Designing a nanobody against an ArsR/SmtB family transcription factor from Marinitoga

Target sequence: MKNLLYKWGDIIFEKDVEKLANVFSVLGSPIRIKILSLLLERPYCVNHISKSLNISQPLASQHLKSLKENGFVICERDAQRIRYKISSEEFKEFLNKLISEIKKLEVIK

Starting nanobody, numbered sequentially rather than by an antibody scheme: QVQLQESGGGLVQPGGSLRLSCTASESVTNLYSTGWYRQISGKERELVARIRLLIGYIDYSDSVKGRFTITRDNTKNTVYLQMNSLKRGDTAVYYCNALVYRGSRNDDIWGQGTQVTVSS

Modelled complex:
């Protein structure tokens, strides 16, 4: 299967650049990073997120809406509650790996 | 494989102090949070204090806020709970916890618990 080893790295599709930029745009917000970090633990409702981060519920809802619109979180409805969770197991693994690798970076601070 | 060992529990009079310690058998790198829970007889296990390492926040339950302080010594793989102004309602088995991850899987690691008894 050597024909599957042709160089992918020389070809960057425009949509992949935009996807990458969108991911970093989300990560450029400390509040959204903190929300994602909470959701790595388990699904939470907006009330719990706002209390845990010591921010208002409207502010937490605003960031959750942004995360949801960009496909990073989804919500589950359970009668009287809406809980947010990381959108996929793959994205959860990506975030865990990213956090681990950022701790190794010397170029940042 | 990682094991948590609590120590420092015992009998104390109301108004007294105790310091609980929890030592991990090895360093834990993939850690979301570490802290203390307690189980009052006849009730479900409840949060007491927790360090959320990824966001740098410490959670305290309302019932212990201002009286208990959680700290961590990463060089000794140890987390501490300083309990001051103890009340009879603080009588419980106190459990150390670490929430860890592997890939996308989360795992809770629990200690065996240490009894704290506040009585006259």
């Amino acid at each position: 299967m050597k024909n599957l080893l042709y160089k992918w790295g020389d070809i960057i599709f425009e949509k992949d650049v935009e996807k990458l930029a969108n991911v970093f745009s989300v990560l450029g917000s400390p509040i959204r990073i903190k929300i994602l970090s909470l959701l790595l633990e388990r699904p939470y409702c907006v009330n719990h997120i706002s209390k845990s981060l010591n921010i208002s519920q409207p502010l937490a809802s605003q960031h959750l809406k942004s995360l949801k619109e960009n496909g990073f979180v989804i919500c589950e409805r359970d009668a009287q509650r809406i809980r947010y969770k990381i959108s996929s197991e793959e994205f959860k693994e990506f975030l865990n790996k990213l956090i681990s690798e950022i701790k190794k970076l010397e170029v940042i601070k | 494989q990682v094991q948590l060992q609590e120590s420092g529990g015992g009998l104390v009079q109301p108004g007294g102090s105790l310091r609980l310690s929890c030592t991990a058998s090895e360093s834990v790198t993939n850690l979301y949070s570490t802290g203390w829970y307690r189980q009052i007889s006849g009730k479900e296990r409840e949060l007491v204090a927790r360090i959320r390492l990824l966001i740098g926040y410490i959670d305290y339950s309302d019932s212990v806020k201002g009286r208990f302080t959680i700290t961590r010594d990463n060089t000794k793989n140890t987390v501490y709970l300083q309990m001051n102004s103890l009340k009879r309602g603080d009588t419980a088995v106190y459990y150390c916890n670490a929430l860890v991850y592997r890939g996308s899987r989360n795992d809770d690691i629990w200690g065996q618990g240490t009894q704290v008894t506040v009585s006259s």

Every structure and outcome here is computed; none comes from a measurement.

1. Do serine in place of the binder's Thr29, phenylalanine in place of Leu54 and isoleucine in place of Tyr101 improve the fit? On the target, Thr29 grazes Lys103, Leu54 meets Ser37 and Ile99, and Tyr101 rests on Asn96. Result: No, predicted binding worsens sharply. No reliable pose emerges, so contacts cannot explain why. The starting design remains the template, our best so far.

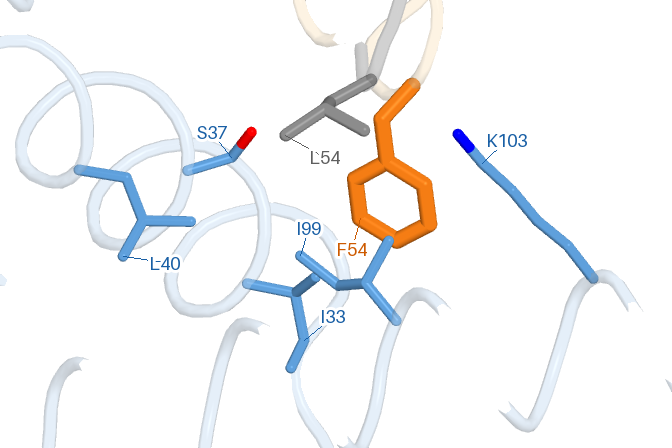
Phenylalanine in place of Leu54 near target Ser37 and Ile99, with the old side chain gray, the new orange and target residues blue. In every panel, a dashed line is a polar contact in that particular model; the text counts only contacts that most of the models share.

2. Would serine in place of Asn30, with the same replacements at 54 and 101, help or hurt? Asn30 only brushes target Ser100. Result: Hurt, and badly, the prediction says. Again there is no dependable pose to interpret.

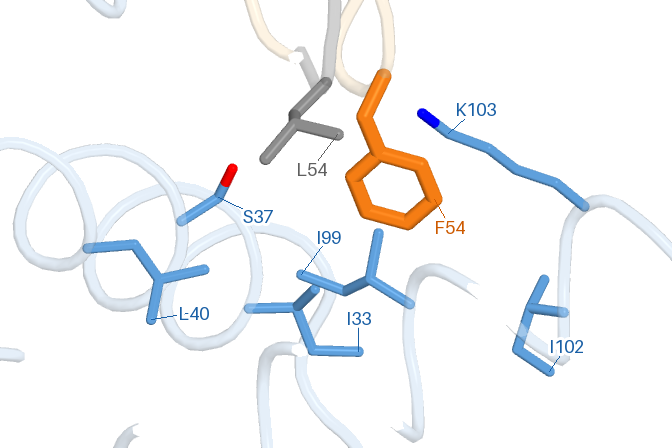
Phenylalanine in place of Leu54, near target Ile33, Ser37 and Ile99.

3. With isoleucine in place of both Val28 and Tyr101, and serine in place of Thr29, does the nanobody bind more or less avidly? Val28 has no steady contact; Tyr101 meets target Asn96, and Thr29 grazes target Lys103. Result: Far less avidly, as modelled, with no settled pose. All three losses share Ile101, but none isolates it.

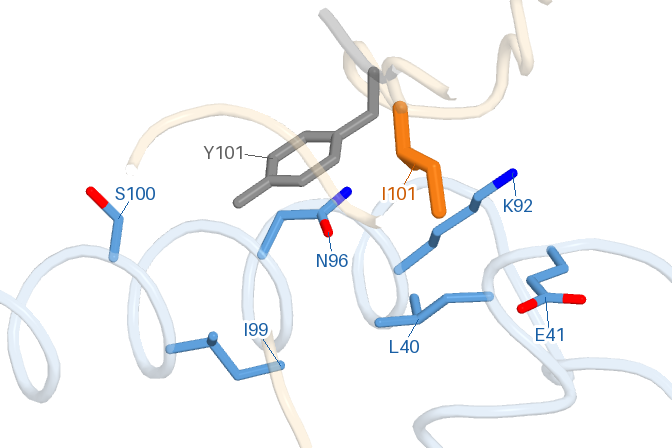
Isoleucine in place of Tyr101, near target Leu40 and Asn96.

4. Plainly, do phenylalanine in place of Leu54, threonine in place of Tyr57 and isoleucine in place of Tyr101 help or harm? Leu54 and Tyr101 sit as before; Tyr57 lies against target Ser52 and Leu53, hydrogen-bonding to the latter's backbone. Result: They help predicted binding, and all three enter the template. Phe54 meets target Ile33 and Ile99, while Thr57 nearly loses contact. Ile101 touches target Leu40 and Asn96, its backbone hydrogen-bonding to Asn96. Binder Tyr32 leaves those two residues for target Ser37. Better nonpolar packing may contribute, but Phe54 and Ile101 also appear in losing designs, so context evidently matters.

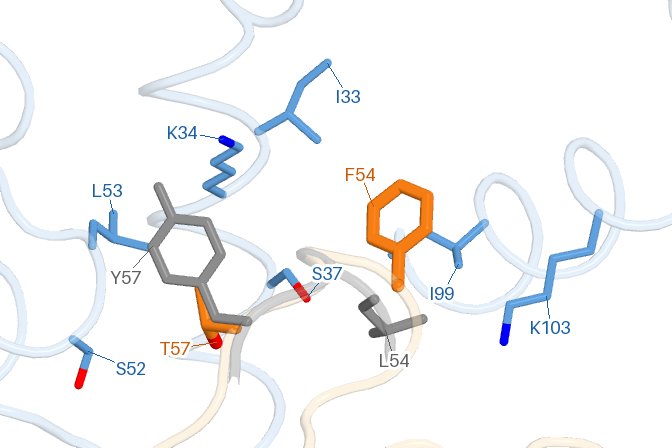
Phenylalanine in place of Leu54 and threonine in place of Tyr57, with target Ile33, Ser52, Leu53 and Ile99.

5. Do isoleucine in place of Val28 and histidine in place of Tyr32, both in CDR1, improve complementarity? Val28 lacks a steady partner; Tyr32 touches target Ser37 and Glu41, hydrogen-bonding to Ser37's backbone. Result: Yes, predicted binding improves, and the template takes both. His32 nestles against target Leu40 and Glu41 and hydrogen-bonds to Glu41. Binder Arg52 now also packs against that glutamate, and Thr29's backbone bonds to target Lys103. Pairing histidine with the acid plausibly helps, though Ile28, still without a partner, could act indirectly.

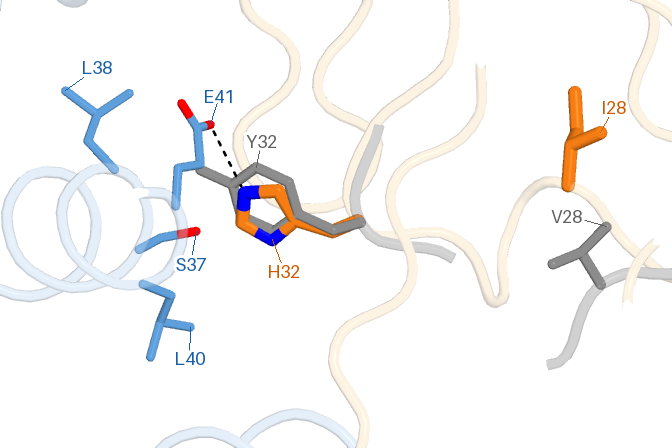
Histidine in place of Tyr32 and isoleucine in place of Val28, with target Leu40 and Glu41.

6. Would methionine in place of Phe54, valine in place of Ile55 and glutamine in place of Ile101 help or hurt? On the target, Phe54 covers Ile33 and Ile99, Ile55 covers Lys34 and Leu38, and Ile101 covers Leu40 and Asn96. Result: Hurt, by a wide predicted margin. Without a trustworthy pose, lost nonpolar packing is only a guess.

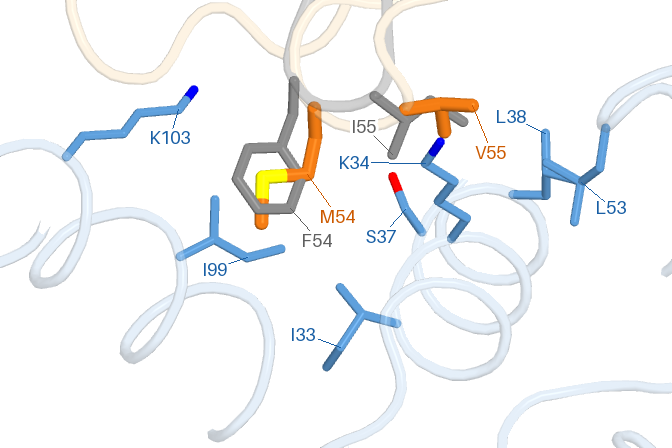
Valine in place of Ile55 and methionine in place of Phe54, near target Ile33, Lys34, Leu38 and Ile99.

7. With leucine in place of Phe54 and tyrosine in place of Arg102, is binding more or less avid? Phe54 spans target Ile33 and Ile99; Arg102 skims target Asn96. Result: Less avid, by prediction. Leu54 keeps Ile99 but loses Ile33, and Tyr102 finds no lasting contact. The larger ring probably bridges this patch better.

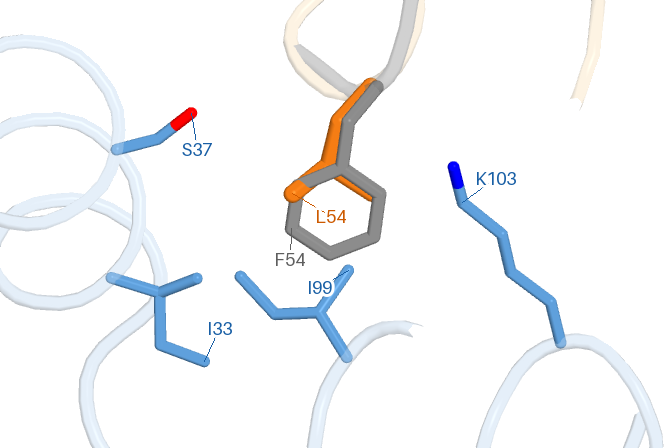
Leucine in place of Phe54, near target Ile33 and Ile99.

8. Do glutamate in place of Asp59 and leucine in place of Ser104 help or harm? Asp59 grazes target Ser52. Ser104 hydrogen-bonds to target Glu89 and, through its backbone, target Lys92. Result: They harm predicted binding. Glu59 has no steady partner. Leu104 leans on target Glu89 and Glu93 without either bond, and target Asn96 trades binder Ile101 for Gly103. Leucine may suit this charged patch poorly.

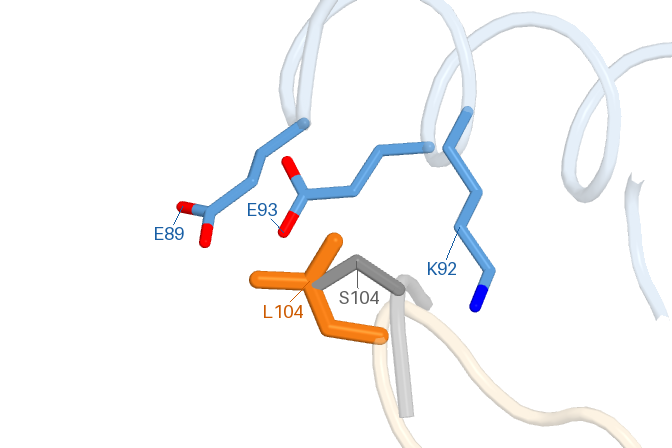
Leucine in place of Ser104, near target Glu89, Lys92 and Glu93.

9. Do valine in place of Ile101 and leucine in place of Arg102 improve CDR3's fit? Ile101 holds target Leu40 and Asn96; Arg102 hardly reaches Asn96. Result: No, computed binding worsens. Leu102 stays peripheral, while Val101 loses Leu40 and cedes its Asn96 hydrogen bond to binder Gly103. Valine, one carbon smaller, seems too short.

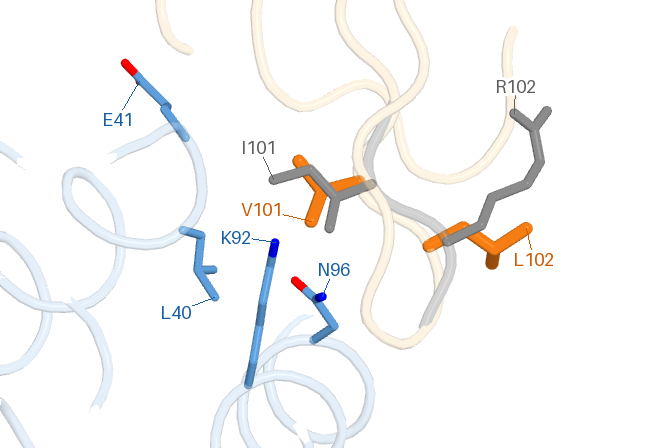
Valine in place of Ile101 and leucine in place of Arg102, near target Leu40 and Asn96.

10. Would leucine in place of Ile55 and glutamate in place of Gly103 help or hurt? Ile55 rests on target Lys34 and Leu38; Gly103 skirts target Lys92, Glu93 and Asn96. Result: Hurt severely, as modelled. Leu55 adds target Ser37 and Leu53, but Glu103 lands near target Glu93, and binder Ser104 loses its bond to Lys92. Repulsion between the acids is a likely contributor.

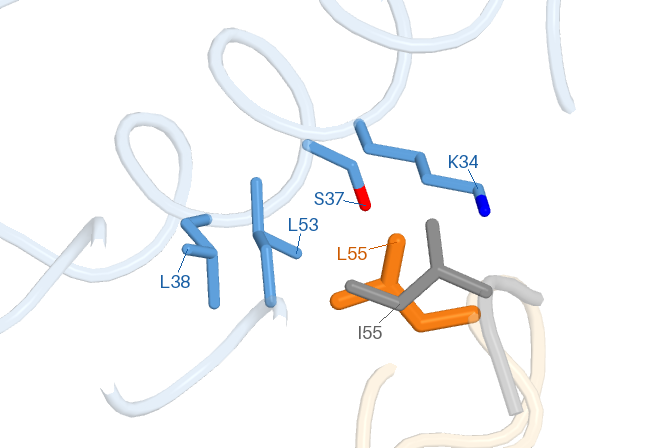
Leucine in place of Ile55, near target Lys34, Ser37, Leu38 and Leu53.

11. With glutamine in place of Phe54 and asparagine in place of Ser104, does the nanobody bind more or less avidly? Phe54 contacts target Ile33 and Ile99; Ser104 bonds to target Glu89 and Lys92. Result: Much less avidly, the prediction suggests. Gln54 only skims the surface. Asn104 touches target Glu89 and Glu93, keeping the Lys92 bond but losing the one to Glu89. A polar amide is presumably a poor substitute for the ring.

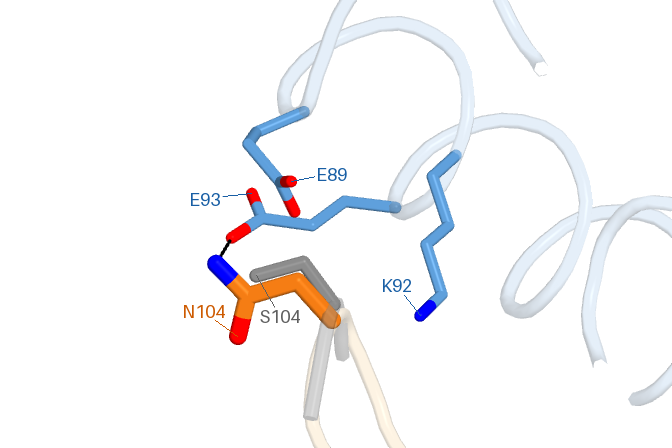
Asparagine in place of Ser104, near target Glu89, Lys92 and Glu93.

12. Do glutamine in place of Thr29, leucine in place of Ile55 and histidine in place of Asp59 help or harm? On the target, Thr29's backbone bonds to Lys103, Ile55 meets Lys34 and Leu38, and Asp59 brushes Ser52. Result: They harm computed binding. Gln29 keeps the bond, His59 has no stable contact, and Leu55 adds target Ser37, while binder Arg52 stops packing against target Glu41. Both Leu55 designs lose, hinting that shape matters more here than extra contact.

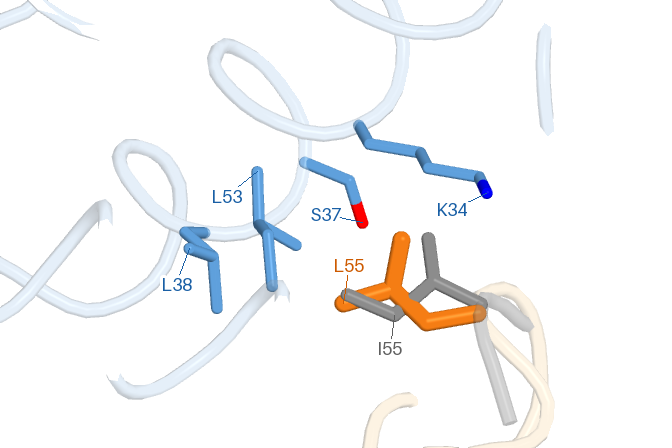
Leucine in place of Ile55, near target Lys34, Ser37 and Leu38.

13. Do leucine in place of Phe54, valine in place of Ile101 and arginine in place of Ser104 improve complementarity? The old residues respectively engage target Ile33 and Ile99, Leu40 and Asn96, and Glu89 and Lys92. Result: No, predicted binding worsens. Arg104 forms salt bridges with target Glu90 and Glu93, but Leu54 loses Ile33, Val101 makes only glancing contact, and binder His32 leaves Leu40. The new charge pairs apparently cannot repay the lost packing.

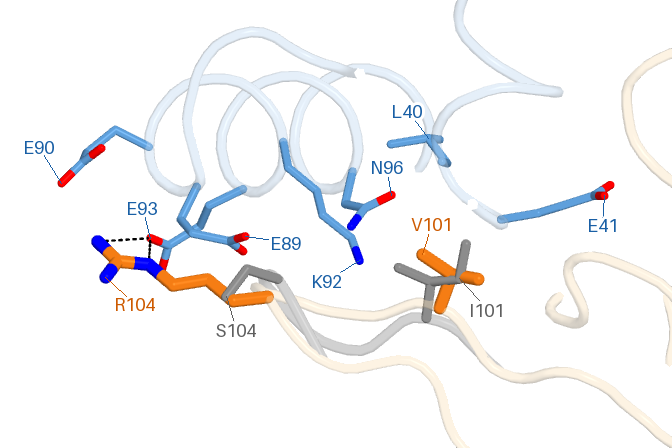
Arginine in place of Ser104 and valine in place of Ile101, near target Leu40, Glu90, Glu93 and Asn96.

14. Would glycine in place of Ile55 and threonine in place of Arg102 help or hurt? Ile55 lies against target Lys34 and Leu38; Arg102 grazes target Asn96. Result: Hurt greatly, by prediction. No credible pose remains to explain it, though glycine removes a packing side chain and may loosen CDR2.

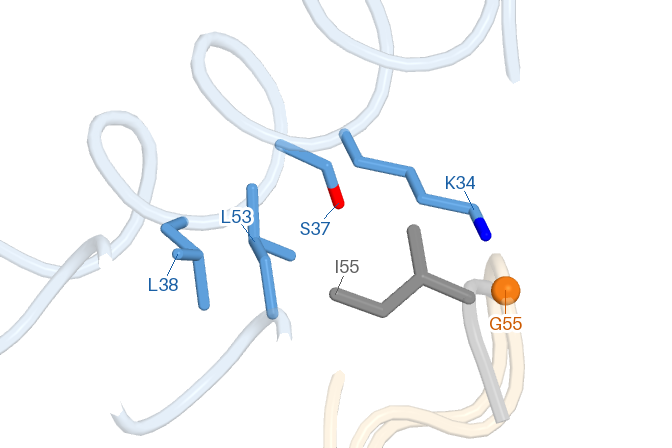
Glycine in place of Ile55, near target Lys34 and Leu38.

15. With tyrosine in place of Gly103 and tryptophan in place of Ser104, is binding more or less avid? Gly103 brushes target Lys92, Glu93 and Asn96; Ser104 bonds to target Glu89 and Lys92. Result: Apparently neither; predicted binding is about the same, and the template stands. Tyr103 meets target Glu89 and Glu93 and hydrogen-bonds to target Glu90. Trp104 rests on Glu89 with a backbone bond, and binder Arg102's backbone takes over Lys92. Gains and losses may cancel.

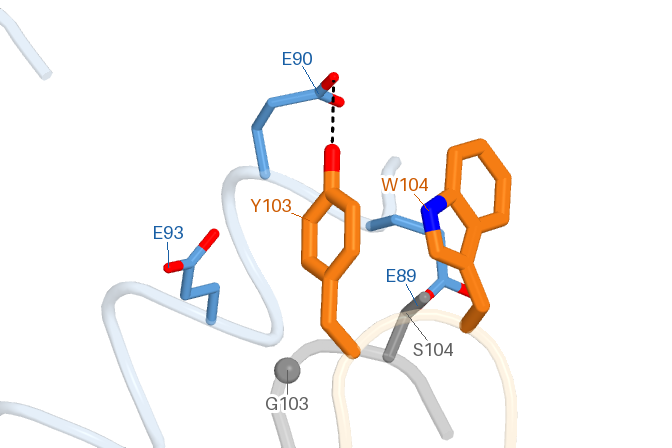
Tryptophan in place of Ser104 and tyrosine in place of Gly103, near target Glu89, Glu90 and Glu93, with the old binder laid onto the new pose.

16. Do serine in place of both Thr29 and Asn30, and valine in place of Thr34, help or harm? Only Thr29 has a steady contact, its backbone bond to target Lys103. Result: They help predicted binding, and all three join the template. Ser29 keeps that bond, while Ser30 and Val34 have no steady partners. Contacts do not explain the gain; an effect on CDR1's shape is possible.

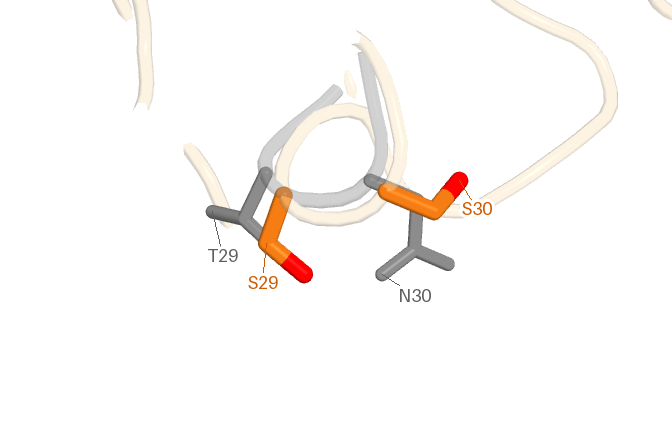
Serine in place of Thr29 and Asn30, with no target residue close enough to draw.

The best design combines steps 4, 5 and 16 and is predicted to bind far better than the start: QVQLQESGGGLVQPGGSLRLSCTASESISSLHSVGWYRQISGKERELVARIRLFIGTIDYSDSVKGRFTITRDNTKNTVYLQMNSLKRGDTAVYYCNALVIRGSRNDDIWGQGTQVTVSS

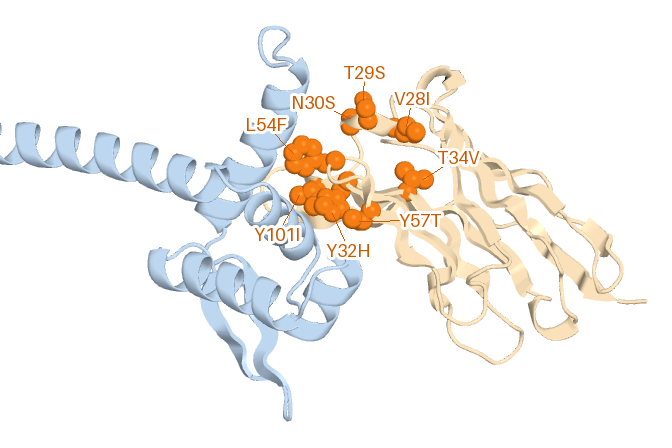
The final complex, with the target pale blue, the binder pale orange and side chains that differ from the start as orange spheres.

So what does this target want? The predictions favor three nonpolar anchors: phenylalanine at binder position 54 across target Ile33 and Ile99, isoleucine at 55 against target Lys34 and Leu38, and isoleucine at 101 against target Leu40 and Asn96. They also favor surrounding target Glu41 with a hydrogen bond from binder His32, a salt bridge from Arg52 and packing from Leu99. Binder Asn106 bonds to the target backbone there and to target Lys92, though it, Arg52 and Leu99 are never varied.

At the edges, serines at binder positions 29 and 104 suffice for backbone bonds to target Lys103 and Lys92, respectively. The predictions disfavor smaller or polar anchors, leucine at 55, and an acid at 103 beside target Glu93. Because every step combines replacements, these preferences remain inferences that may depend on the surrounding loops.